Interviewer: A lysine sits among the hydrophobic side chains of this site, on a glyoxalase/bleomycin resistance protein/dioxygenase from Pseudofrankia.

The target is: MMIKLNVGSLDAGVKFYGAVFGAKLALKIQSNAGVVTFPNGGPGLILLPGHADGAKAGAFVIQVPNLREAQARAVSNGATVQGEFTGTPNNQTGRSIDLLDPWGNQVEILQLG

The starting minibinder, 63 residues long, is: SENERELERVREAIVEELREEHGIDAEPELLPFYREVIGMPNLEDAIAELLYFGVMIIKRHRQ

Backbone model:
Amino acid sequence: MMIKLNVGSLDAGVKFYGAVFGAKLALKIQSNAGVVTFPNGGPGLILLPGHADGAKAGAFVIQVPNLREAQARAVSNGATVQGEFTGTPNNQTGRSIDLLDPWGNQVEILQLG
Amino acid sequence: SENERELERVREAIVEELREEHGIDAEPELLPFYREVIGMPNLEDAIAELLYFGVMIIKRHRQ
Repeated sequence: MMIKLNVGSLDAGVKFYGAVFGAKLALKIQSNAGVVTFPNGGPGLILLPGHADGAKAGAFVIQVPNLREAQARAVSNGATVQGEFTGTPNNQTGRSIDLLDPWGNQVEILQLG
Repeated sequence: SENERELERVREAIVEELREEHGIDAEPELLPFYREVIGMPNLEDAIAELLYFGVMIIKRHRQ
């Protein structure tokens, strides 16, 4: 299963998700669409050019080893922090930060332990 | 239709990319997926499905 996102351009989307989360370009077509995948596995992101005004369904979650370092990279690359949460999902203590990427897509970053 | 022409361009681009960058002759594997996708009403969803199938083909050939 993959998550479809609208981004300003394929190159910008690849740069953002690569720099912040280590995502890798898996497939690119010259018409400016493509797919990135994450080193931890899980679903990929389908990057399509589009309008920022589309409601991007459902935040997706990226697990990171260090929440503050990922937050810092995200903000340095144009993300906006929306909020922070601490909880115990499935009896594991977790911390998360809700972000918007530069195009308004909701991204939750999660650190367990 | 115009959607069909754009989907054909996307299919051709995926085949070219897999050949150029991955050394894969993807056309036989992609064609059955393309035939299912061409009937979808939303062009962006159809493009996304073709890109997904392209990645699946790459993964299959990597083992």

How do they meet?

Designer: That lysine, K4, forms a salt bridge with binder D45 in helix 3. The same helix covers target M2, L27, I29, A33, V35, I46 and L48, all in strands, while helix 1 lies against L27, K28 and I29. All structures and binding effects here are computed, not measured.

Interviewer: What does Y52E do to the binder?

Designer: Predicted affinity falls sharply. Y52 in helix 3 rests on target M2, and with glutamate there is no reliable bound arrangement. Losing an aromatic ring against methionine may matter, at least in this sequence.

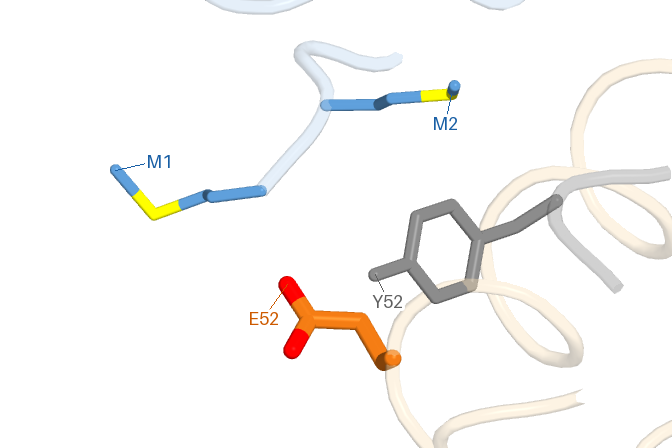
Y52E overlaid on the earlier pose near target M1 and M2, with the old side chain gray, the new one orange and target residues blue. These views use one predicted model apiece and draw its polar contacts as dashes; the description keeps to bonds found in a majority of the models.

Interviewer: And I14K/A48L?

Designer: Predicted binding is greatly reduced. Binder I14 touches target I29 and binder A48 touches target I46, but the mutant has no dependable placement. A charge beside isoleucine, or extra bulk where alanine fits, could be responsible.

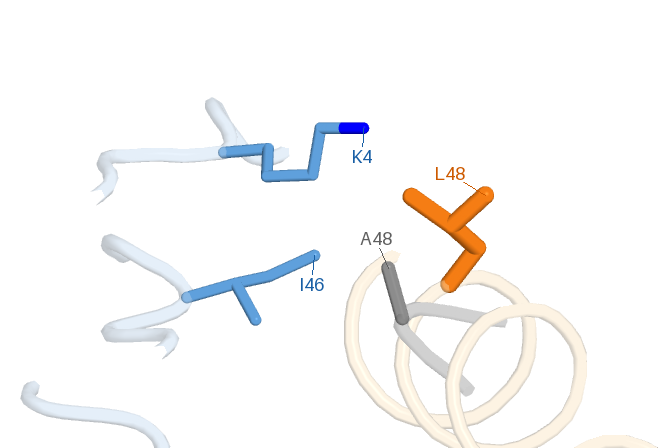
A48L beside target K4 and I46.

Interviewer: What about R9T/Y52E?

Designer: Predicted affinity increases, making this the running best. E52 lies against target M2 as tyrosine did, plausibly through its methylene groups. Since Y52E alone fares badly, R9T makes the difference. Yet neither residue at position 9, in helix 1, steadily touches the target, so the contacts don't explain why.

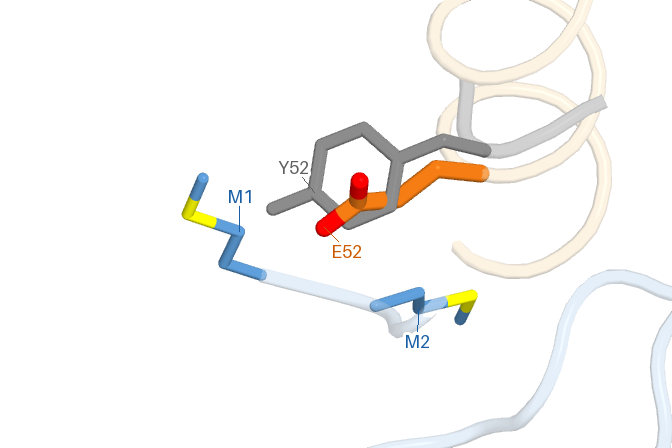
Y52E beside target M1 and M2.

Interviewer: How does I14P fare on that background?

Designer: It is predicted to be very damaging. I14 only grazes target I29, yet with proline the binder has no clear position. Proline lacks a backbone amide hydrogen and probably disrupts helix 1.

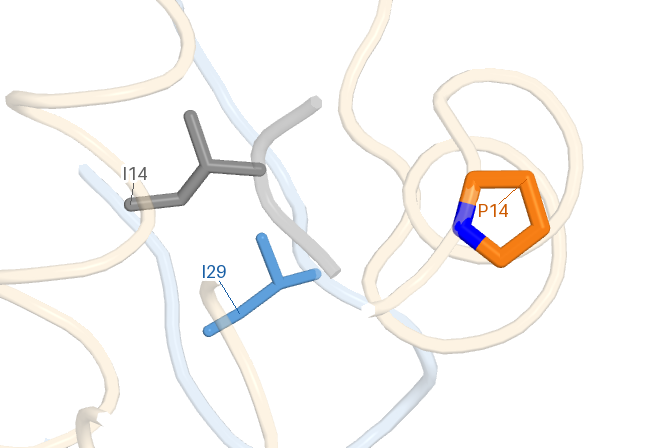
I14P overlaid on the earlier pose near target I29.

Interviewer: What happens with E17Q/G54E/I58G?

Designer: Predicted affinity decreases steeply, and no convincing complex emerges. In the running best, E17 lies against target L27 and K28, G54 brushes L27, and I58 brushes A26 and L27. Lost charge, a glutamate crowding that leucine or a glycine loosening helix 3 could each contribute.

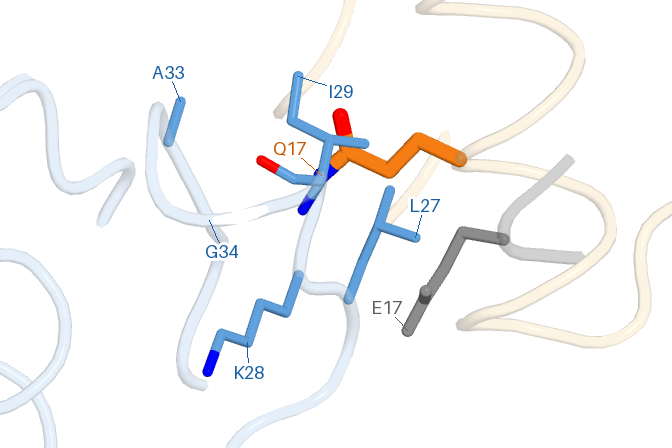
E17Q overlaid on the earlier pose near target L27, K28 and I29.

Interviewer: And E44Y/E52M?

Designer: Predicted binding is reduced. Binder position 44 trades a faint contact with target K4 for packing against target H51, while M52 keeps the contact with target M2. Both substitutions remove a negative charge, which may matter, but their effects can't be separated.

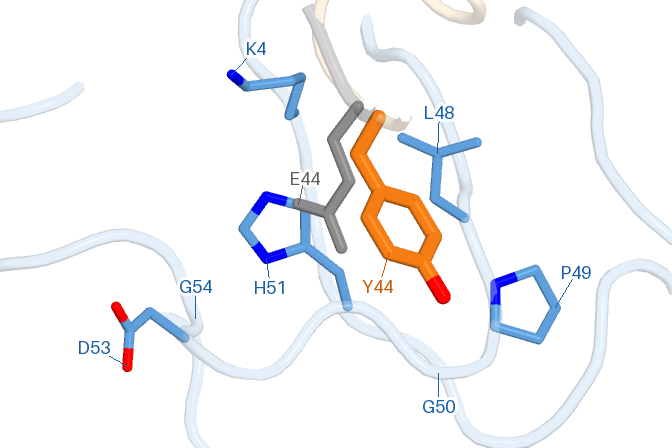
E44Y with target residues including K4, L48 and H51.

Interviewer: What comes of A13M/L51A?

Designer: The pair is predicted to weaken binding greatly. A13 and L51 converge on target I29 from different helices, with L51 also reaching target L27, and the mutant cannot be placed reliably. Methionine may crowd one side, or alanine may leave a hollow on the other.

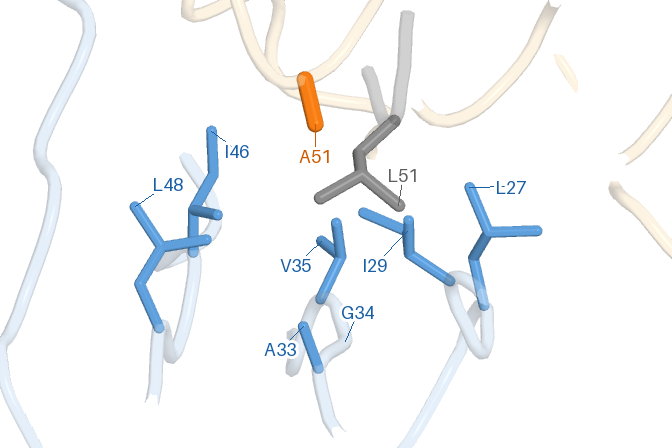
L51A with target residues including L27, I29 and A33.

Interviewer: How about I14V?

Designer: Predicted binding is essentially unchanged, so the running best keeps I14. Valine skims target I29 just as isoleucine does, suggesting that a slightly smaller branched hydrophobic residue serves equally well.

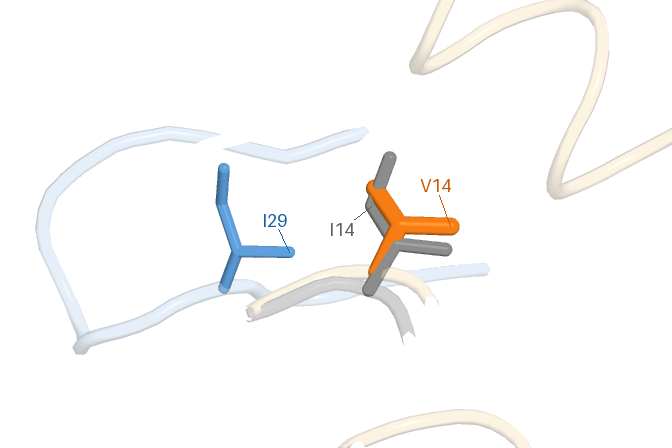
I14V beside target I29.

Interviewer: And A13E?

Designer: Predicted affinity falls a long way. A13 sits against target I29, and glutamate leaves the docking uncertain. Together with the mutant containing A13M, this suggests little room for a long side chain, and a charge would also suit isoleucine poorly.

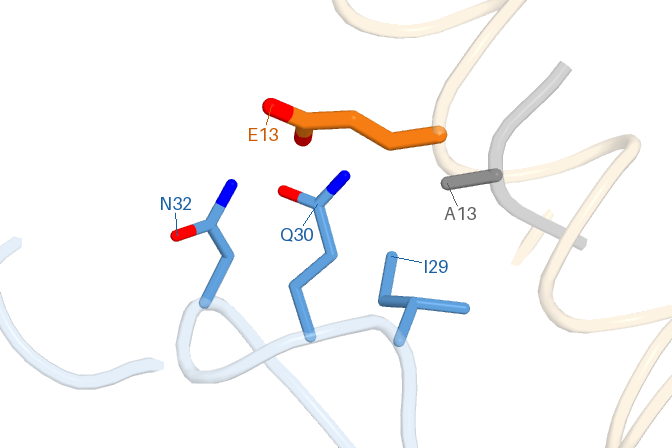
A13E overlaid on the earlier pose near target I29, Q30 and N32.

Interviewer: What does E17D/E52L do?

Designer: It is predicted to be highly damaging, with no trustworthy complex. Aspartate keeps the charge of E17 but may be too short to reach target L27 and K28. Branched leucine might also fit target M2 less well than E52 does.

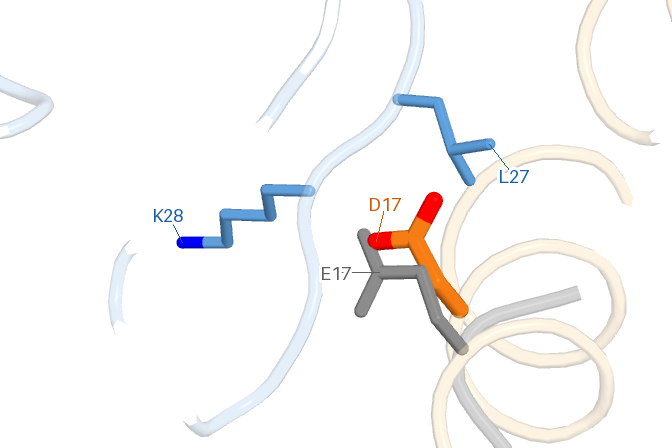
E17D beside target L27 and K28.

Interviewer: What about L31M/N42S/E44D?

Designer: Predicted binding is sharply reduced, and the binder's placement becomes unclear. L31 in helix 2 and N42 in a loop have no lasting target contact, and E44 only grazes target K4, so the contacts leave this unexplained.

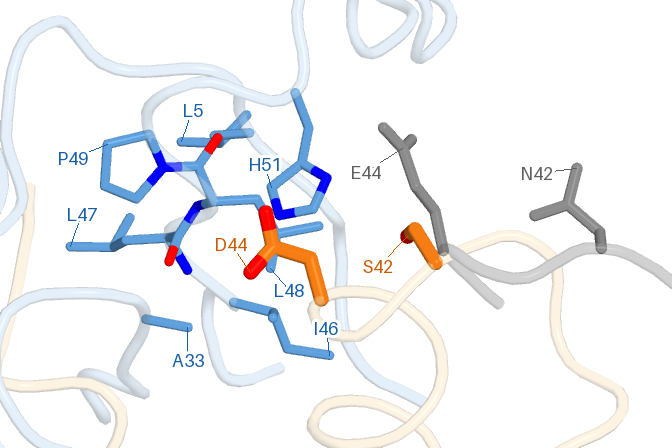
E44D and N42S overlaid on the earlier pose near target I46, L48 and H51.

Interviewer: And E12R/D25P/E44D?

Designer: Predicted affinity rises, and all three substitutions join the running best. Where E44 grazed target K4, D44 rests against target L48 and H51 and hydrogen-bonds to the histidine. Binder positions 12 and 25 make no steady contact before or after. The shorter acid may be better placed, but E44D also appears in the preceding mutant, so it can't take sole credit.

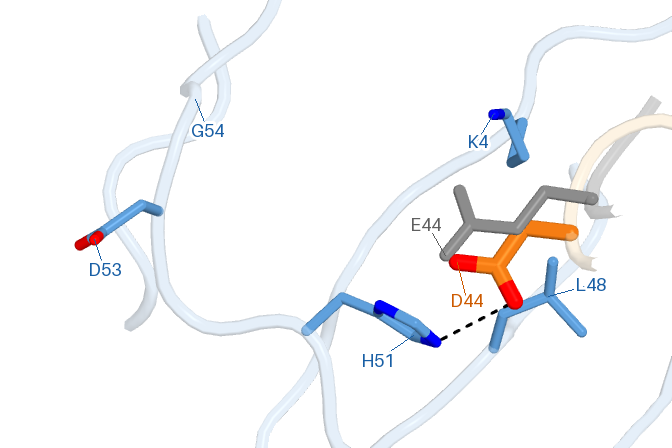
E44D with target residues including K4, L48 and H51.

Interviewer: How does D44Y/G54A/V55Y compare?

Designer: Predicted affinity decreases. Y44 still touches target H51 but loses the hydrogen bond and the contact with target L48. A54 skims target L27 as glycine did. Y55 keeps target M2 and V35, exchanging L27 for A26 and T37. Either tyrosine could be costly, since reaching more residues need not mean fitting better.

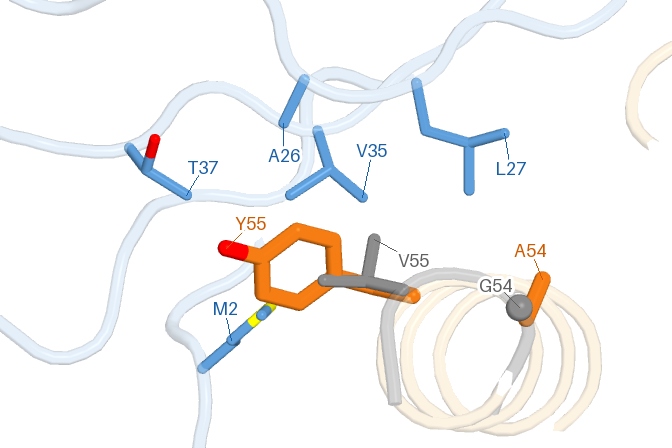
V55Y and G54A near target M2, A26, L27, V35 and T37.

Interviewer: What happens with E17P/A48W/E52D?

Designer: Predicted binding is severely reduced, with no credible docking. Proline may distort helix 1 where E17 meets target L27 and K28. Tryptophan may overfill the space A48 occupies against target K4 and I46, and aspartate shortens the side chain touching target M2.

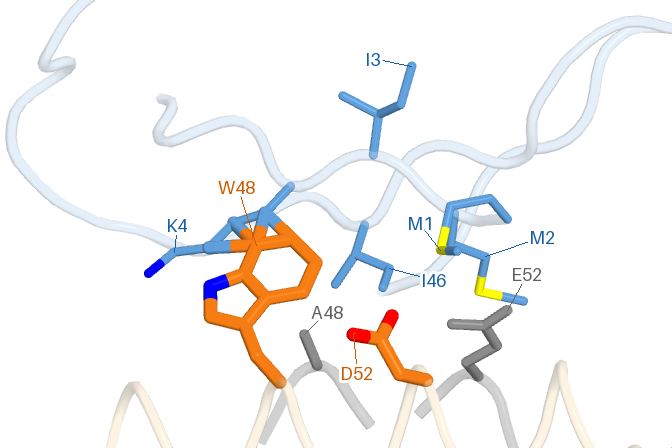
A48W and E52D with target residues including M2, K4 and I46.

Interviewer: And A48I alone?

Designer: It is predicted to weaken binding substantially. Alanine's fit against target K4 and I46 gives way to an uncertain complex. This isolates position 48 and agrees with the leucine and tryptophan mutants: helix 3 probably passes too close to the target for a large side chain.

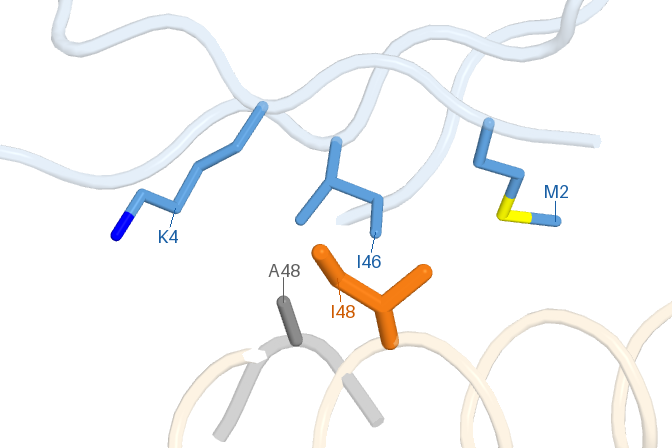
A48I beside target M2, K4 and I46.

Interviewer: What does R62N do?

Designer: Predicted binding is improved, and this becomes the running best. Neither arginine nor asparagine, near the end of helix 3, holds a target contact, and binder I14 loses its contact with target I29. Removing a positive charge might help indirectly, but the contacts don't account for the gain.

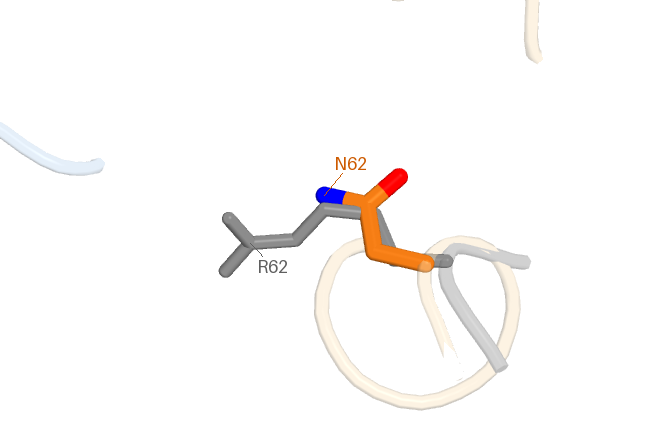
R62N, with no target residue near enough to draw.

Interviewer: And E17F?

Designer: Predicted affinity falls steeply. F17 keeps target L27 and K28 and adds A26, while binder I58 loses its contact with L27. The ring may displace I58, and it gives up a negative charge beside a lysine. Every mutant replacing E17 fares badly, suggesting that both length and charge matter.

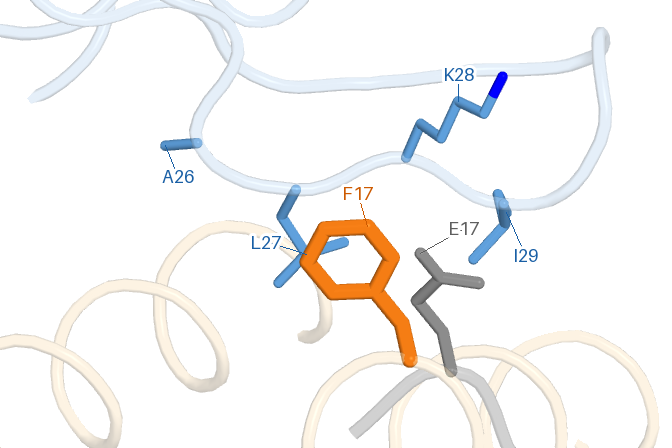
E17F beside target A26, L27, K28 and I29.

Interviewer: Which design is best overall?

Designer: The one carrying R9T/E12R/D25P/E44D/Y52E/R62N. Its predicted binding is greatly improved over the start, and its interface is modelled with confidence.

Its sequence is: SENERELETVRRAIVEELREEHGIPAEPELLPFYREVIGMPNLDDAIAELLEFGVMIIKRHNQ

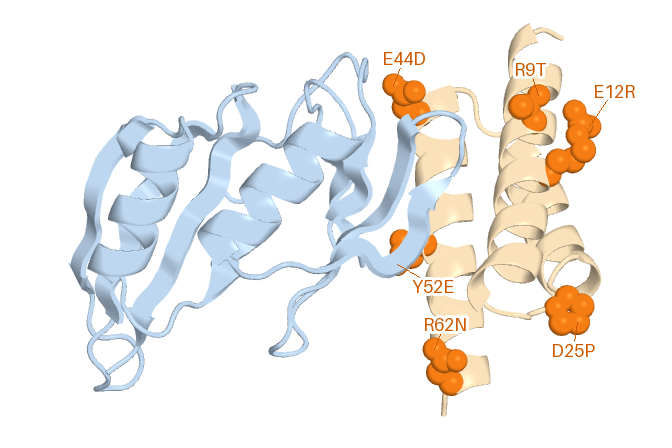
The whole final complex, with the target pale blue, the binder pale orange and side chains that differ from the start as orange spheres.

Interviewer: What does this target want from a binder?

Designer: The predictions favor a close-fitting hydrophobic center with acidic residues around it. In the center, small A13 and A48 face target I29 and I46 respectively, while aliphatic L51, V55 and I58 together cover target I29, M2, V35 and L27. Around them, E17 lies along target L27 and K28, D45 pairs with target K4, and D44 hydrogen-bonds to target H51. E52 rests on target M2, although it, like D44, is favored only alongside certain other substitutions.

The predictions disfavor bulk at binder positions 13 and 48, proline within helix 1 and replacement of E17, while tolerating valine at 14. They also respond to positions without steady contacts, such as 9 and 62, so each substitution is best judged within its whole sequence.